# Reshaping a helical minibinder against a bacterial START domain

The starting design is a 66-residue minibinder with three helices. Its target is the coenzyme Q-binding protein COQ10 START domain-containing protein from a SAR86 cluster bacterium. Every structure and outcome described here comes from computation, and none from an assay.

Target sequence: MPSNFNYEEFIAKDSKEVFELISNFEDYKNFLPGCTDSEILSRTKDYDIGRLNFNFFNKDYFIESRNSKMPTELNIKQLKGPFNSLDASWKVVEKDLGCLVIFSVEFNAPILLRPFMQQSLIDTFASKFISAFLKKVS

Starting binder sequence: DIDPGAEFLVHARLDQEDDPEKRELLRQAAEILRRAAENGGELTPEDREAAERIVARYQELAELRR

Structure prediction before any mutation:
Amino acid sequence: MPSNFNYEEFIAKDSKEVFELISNFEDYKNFLPGCTDSEILSRTKDYDIGRLNFNFFNKDYFIESRNSKMPTELNIKQLKGPFNSLDASWKVVEKDLGCLVIFSVEFNAPILLRPFMQQSLIDTFASKFISAFLKKVS
Amino acid sequence: DIDPGAEFLVHARLDQEDDPEKRELLRQAAEILRRAAENGGELTPEDREAAERIVARYQELAELRR
């Protein structure tokens, strides 16, 4: 069974402004916890290849991803990184007086390590990233 | 084969683990993953067996110490 985390929150701001801030992949190094670099390695009409570098626990890690950006949705699929698979999405839905920001991620850890991937660990780690995004859009 | 970055997942668990015996098991798992990364992502038969014992003991402790 894959692991997942889902979150949504109403933001009393224009949906286009919020989505622009959330989907600016190259800006992630400026606000995501542990992120030391964020860049687009190549751009195509249909998707970008992105890379995020992190320093956690005094060690360096990275994720390379296929990023697909639509008008109100950003999809990020791991191509290389710590997980067997990881698929994340941001969606921003226009609402009266603001917007609803929706985040989801689904991932598979290596089979040997799955017993260590308890939901409380996932929730705690994901919440730090979510908090950073919420601060950015506030 | 195990990606070299998979060690991150063990350290993430270790960072939130307070039980001394579970912490030691997690350190052992991290060391096994470090060796696998140095060996092209491949676990030796000995390390695979050790990893399986580590995980089994970890799960046993999780049940006993809920």

The binder's first helix lies across a largely hydrophobic surface. Binder F8 sits among the target's F56, F57, Y61 and F125, while L9 rests against the target's F83, A109, L113 and M117. The second and third helices cover the target's L112, L113, P115 and F116. Polar links run from binder E7 to target K59, and from binder R13 and Y58 to target Q118.

Each trial makes one swap in the reference, meaning the best design so far, and is judged against it. Swaps always name binder residues.

## The middle of the first helix

The first trial is L9R, at the leucine that touches the target's F83, A109, L113 and M117. The swap is predicted to impair binding severely, and no reliable pose emerges. The likely reason is that arginine brings a charge into a nonpolar site with no acidic partner to pay for the loss of water.

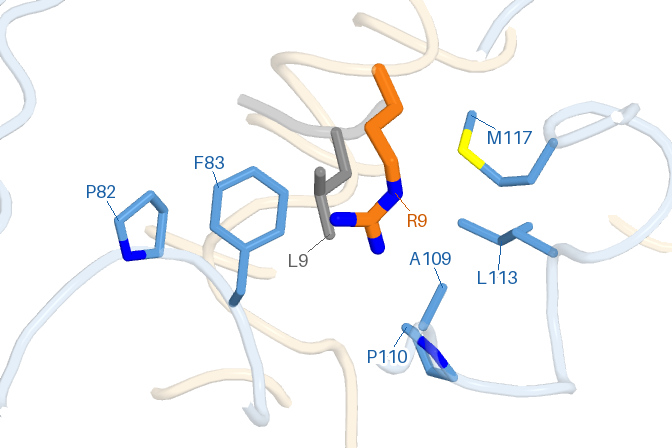
L9R is shown with the old side chain in gray, the new one in orange, and target residues P82, F83, A109, P110, L113 and M117 in blue. Only one of the repeated predictions is pictured each time, with dashes for its possible hydrogen bonds; the text goes by what most predictions agree on, which may be fewer bonds.

L9M replaces the same leucine, again starting from its contacts with F83, A109, L113 and M117. This variant outperforms the starting design in silico and becomes the reference. Methionine keeps the target's F83, L113 and M117 and exchanges A109 for P82 and P110. Binder D3 also reaches P82, although F8 loses the target's F56 and F57, and V10 loses L113. A longer, unbranched nonpolar chain probably follows this surface more closely.

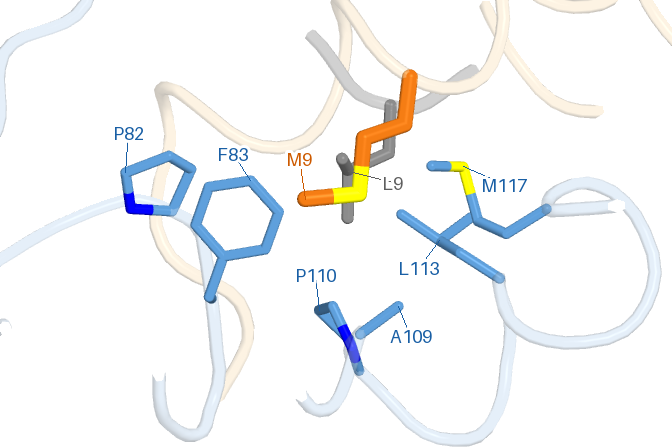
L9M is shown beside target residues P82, F83, A109, P110, L113 and M117.

One turn along, R13 lies against the target's F116, Q118 and L121 and hydrogen-bonds to Q118. The trial here is R13Y, which underperforms by a wide margin in silico. The binder shifts, and the tyrosine meets target F125 in place of the arginine's partners. New contacts form near the binder's N-terminus, but D3 and M9 both leave target P82. A rigid ring apparently cannot reproduce arginine's combination of flexible stem and hydrogen-bonding tip.

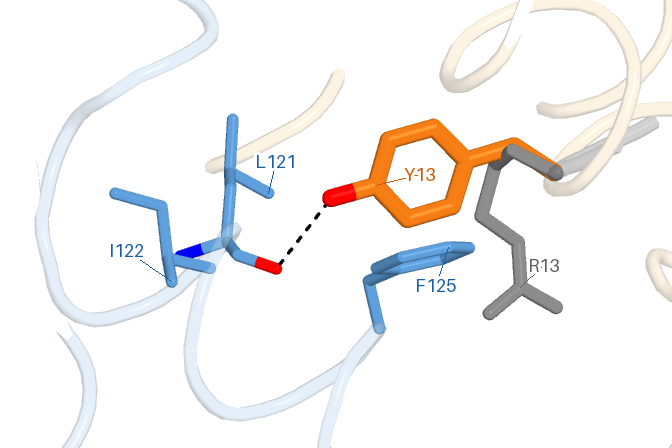
R13Y is shown with the old binder laid onto the new pose, near target residues L121, I122 and F125.

## Around the target's F116, Q118 and L121

Y58D alters a tyrosine in the third helix that rests on target F116. A large loss of binding is predicted, with no dependable placement of the binder. Aspartate is short and charged, so it presumably leaves the phenylalanine ring less well covered and is itself hard to bury there.

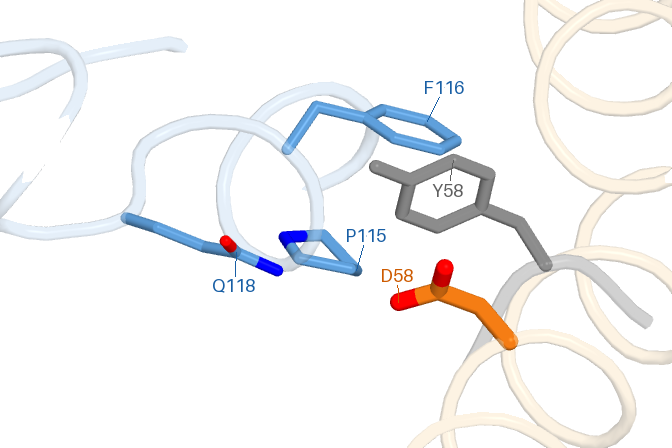
Y58D is shown with target residues P115, F116 and Q118.

Back on the first helix, Q16D changes a glutamine that contacts target L121. The variant falls far below the reference in silico, and its pose is uncertain. Glutamine can lay its methylene groups against a leucine while keeping its amide in water. Aspartate would hold a charge closer to that leucine and also favors helices less, and either effect could contribute.

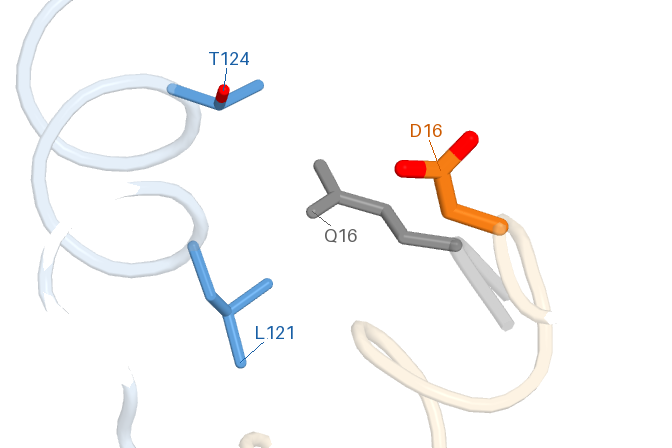
Q16D is shown laid onto the earlier design's pose, beside target residues L121 and T124.

A62, in the third helix, has no consistent contact with the target. Swapping it as A62R is predicted to improve binding, so the reference now carries L9M/A62R. The arginine lies against target Q118, with no hydrogen bond or salt bridge evident. Its length probably lets it extend the edge of the interface while the charge stays exposed to solvent.

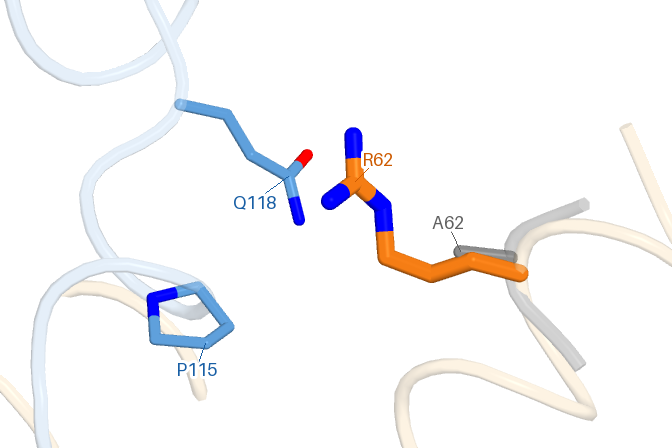
A62R is shown near target residues P115 and Q118.

## The hydrophobic surface from P82 to M117

M9P acts on the methionine that touches the target's P82, F83, P110, L113 and M117. It is predicted to impair binding greatly. Proline retains only L113 and M117, and binder D3 loses the target's G81 and P82, although F8 picks up F56, F57 and F125. Proline has little reach and cannot donate a backbone hydrogen bond, so it likely both underfills the site and strains the helix.

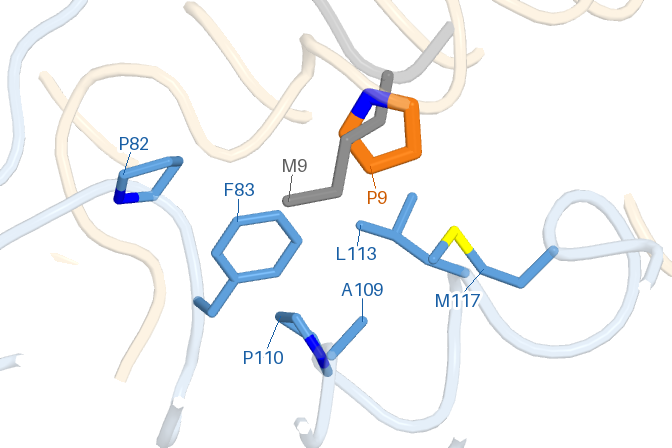
M9P is shown among target residues P82, F83, A109, P110, L113 and M117.

In the third helix, V55 nestles against the target's L112 and P115, and the next trial is V55F. The result underperforms the reference heavily in silico. Phenylalanine keeps P115 but loses L112. The ring may be too bulky for the space valine occupies, so a larger hydrophobic residue need not pack better.

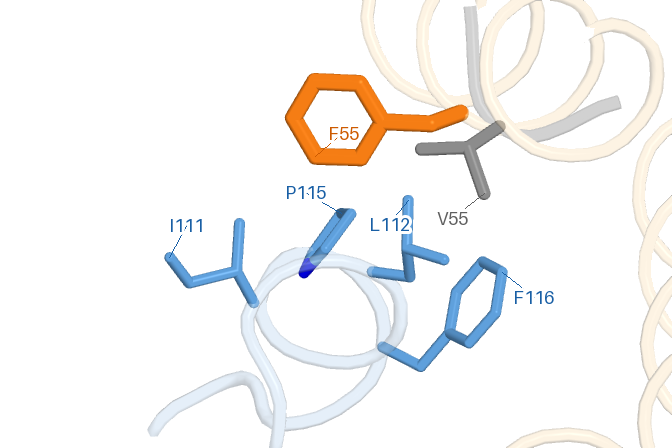
V55F is shown with target residues I111, L112, P115 and F116.

M9L restores the original leucine with R62 now present, replacing the methionine that spans the target's P82, F83, P110, L113 and M117. The swap is predicted to impair binding, though less drastically than proline. Leucine returns to F83, A109, L113 and M117, giving up P82 and P110, and binder D3 also loses P82. Binder F8 gains the target's F56, F57 and F125, which evidently does not compensate. Together, the variants at position 9 suggest a need for a nonpolar chain long enough to reach both target prolines.

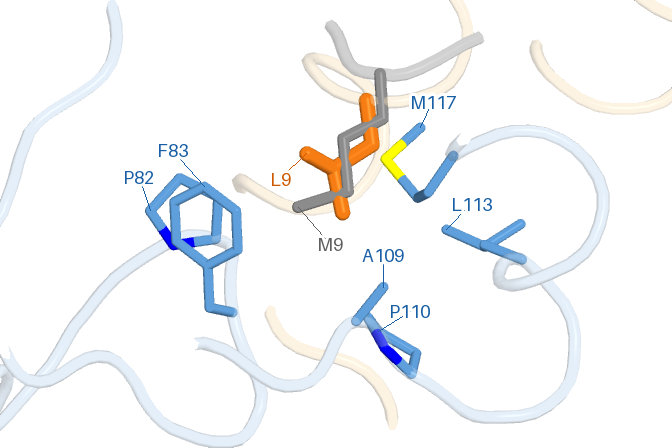
M9L is shown against target residues P82, F83, A109, P110, L113 and M117.

## The start of the first helix, by K59 and Y61

G5A adds a methyl group where the binder's glycine only grazes the target's Y61 and P82. The predicted loss of binding is large, and no credible pose is found. Alanine normally stabilizes a helix relative to glycine, so the more plausible explanation is that the backbone passes too close to the target to admit a side chain.

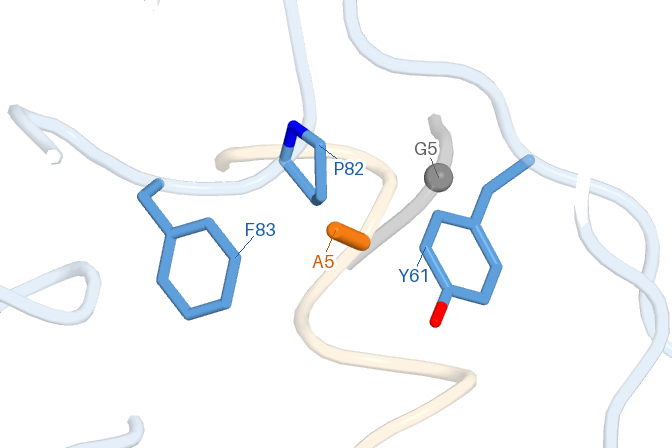
G5A is shown laid onto the earlier design's pose, near target residues Y61, P82 and F83.

E7D shortens the glutamate that leans on target K59 and forms a salt bridge with it. This design outperforms the reference in silico and replaces it, giving E7D/L9M/A62R. Aspartate keeps the salt bridge and adds a hydrogen bond to target Y61. Binder F8 leaves the target's P82 and regains F56, F57 and F125, while M9 loses L113. Those F8 gains also occur in poorer variants, so the likelier cause is a shorter carboxylate positioned to serve both K59 and Y61.

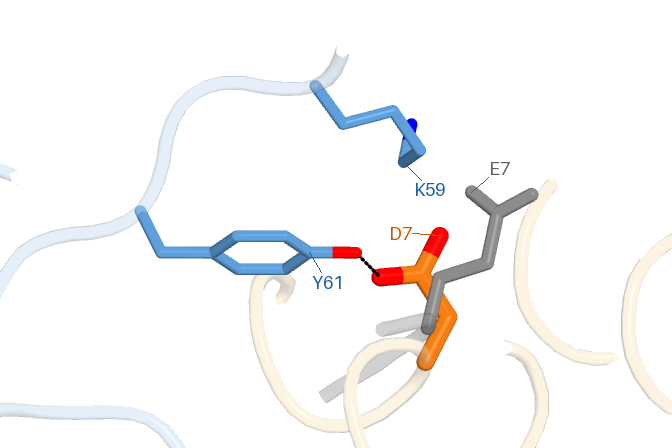
E7D is shown with target residues K59 and Y61.

D7A then takes the aspartate linked to the target's K59 and Y61 down to a methyl group. Binding is predicted to be sharply impaired, and the binder has no well-defined pose. Alanine can form neither polar link. Since both acidic residues support a pose, the carboxylate probably helps fix the helix in place.

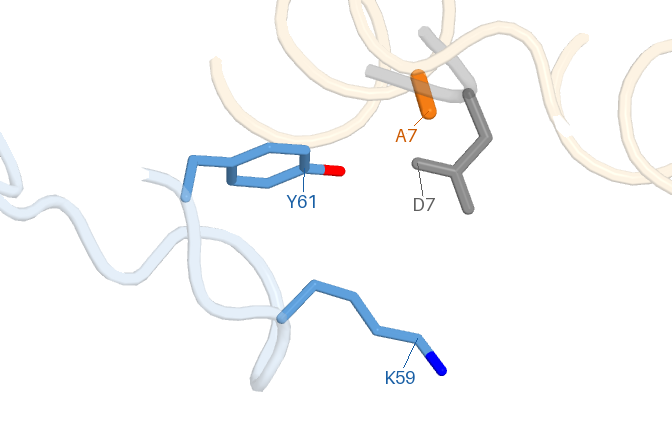
D7A is shown beside target residues K59 and Y61.

## The flanks at L112 and F57

A51K lengthens an alanine in the third helix that touches target L112. In silico it underperforms badly, leaving the pose unresolved. Lysine may crowd a close approach and put a charge beside the leucine. Unlike position 62, this site already meets the target with only a methyl group.

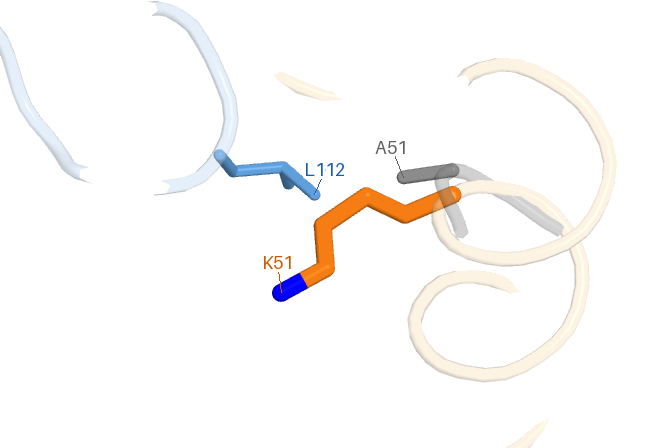
A51K is shown laid onto the earlier design's pose, next to target residue L112.

On the other flank, D15A changes an aspartate in the first helix that sits against target F57. The swap is predicted to impair binding substantially. Alanine only brushes F57, and no other contact changes. Reduced coverage of the ring may contribute, but the contacts do not explain a loss this large.

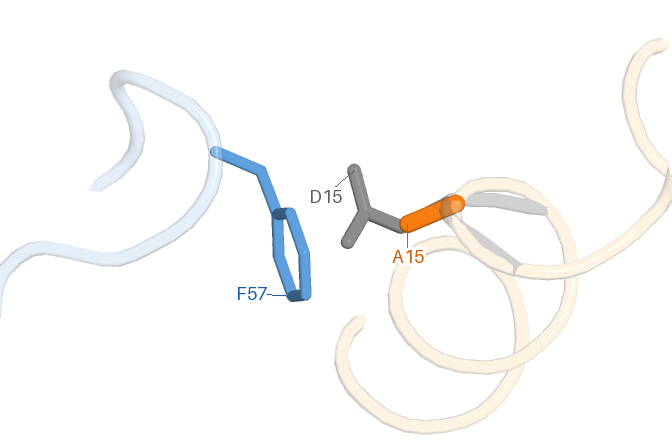
D15A is shown with target residue F57.

## Facing the loops at P82 and P110

Binder A6 makes only glancing contact with the target's P82, P110 and L113. The A6M variant proves far weaker in predicted binding. Methionine does settle onto P110 and L113, and binder M9 regains L113, so the contacts alone do not account for the outcome. One possibility is that the added bulk prevents the helix from seating comfortably.

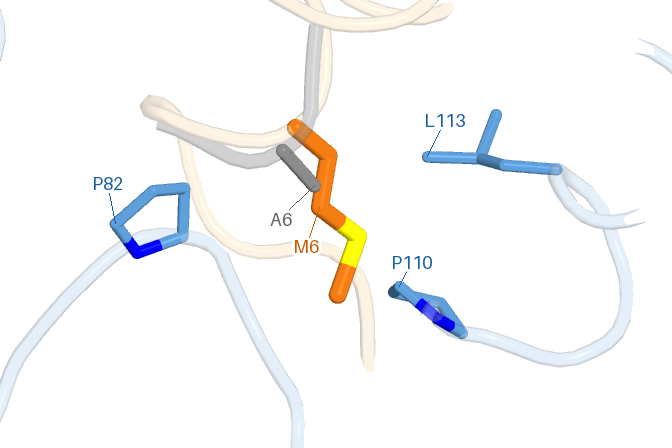
A6M is shown near target residues P82, P110 and L113.

G5M places a long, flexible side chain at the glycine that skims the target's Y61 and P82. It underperforms the reference greatly in silico and yields no trustworthy pose. With alanine faring similarly, the simplest inference is that position 5 has no room for a side chain.

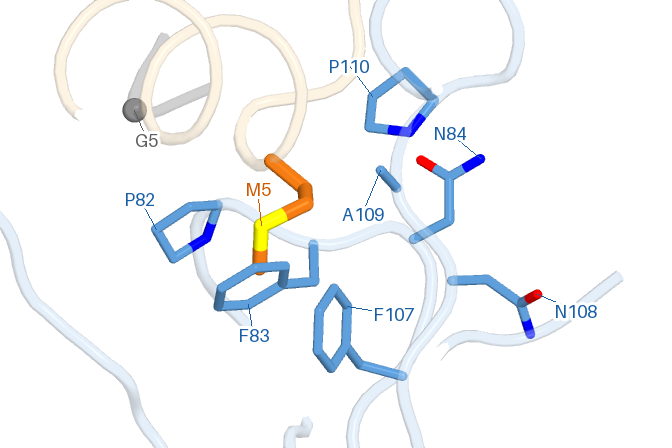
G5M is shown laid onto the earlier design's pose, with target residues P82, F83, N84, F107, N108, A109 and P110.

A6F puts an aromatic ring at the alanine lying lightly against the target's P82, P110 and L113. This swap is predicted to impair binding strongly. The ring contacts P110 and L113, but binder M9 loses target P82, R13 loses its hydrogen bond to Q118, and V55 loses L112. Such scattered losses suggest that bulk here nudges the binder out of position, which could also apply more subtly to methionine.

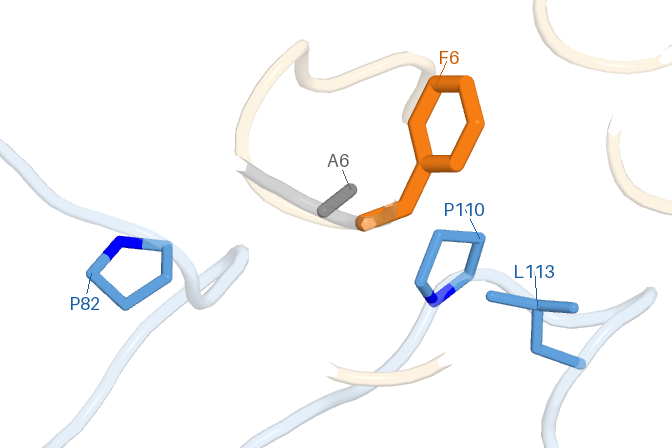
A6F is shown beside target residues P82, P110 and L113.

## What this target wants from a binder

The best design overall is E7D/L9M/A62R. It far outperforms the starting design in silico, and its interface is modelled with confidence.

Final binder sequence: DIDPGADFMVHARLDQEDDPEKRELLRQAAEILRRAAENGGELTPEDREAAERIVARYQELRELRR

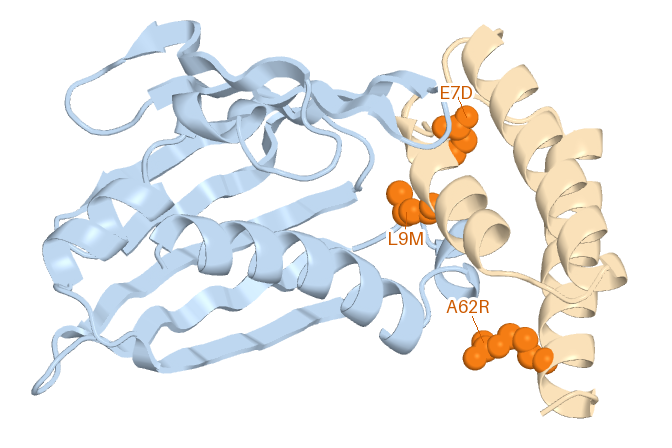
The final complex is shown with the target in pale blue, the binder in pale orange, and the side chains that differ from the start as orange spheres.

The predictions favor a closely seated first helix with a long, flexible, nonpolar residue at position 9. Methionine does best among those tried, reaching the target's P82, F83, A109, P110 and M117 in the final model. Next to it, binder F8 occupies the aromatic cluster of F56, F57, Y61 and F125, though no trial tests it. Position 7 favors an acid, preferably aspartate, which engages both K59 and Y61 on the target.

Around the target's F116 and Q118, the predictions favor arginine at 13 and tyrosine at 58, each joining packing with a hydrogen bond, plus arginine at 62 to extend the rim. Binder Q16 against target L121 and D15 against F57 are also worth keeping.

Where the surfaces approach closely, the models prefer small residues: glycine at 5, alanine at 6 and 51, and valine at 55. They disfavor added bulk at those positions, new charges against the hydrophobic surface, proline at 9, and removal of the carboxylate at 7.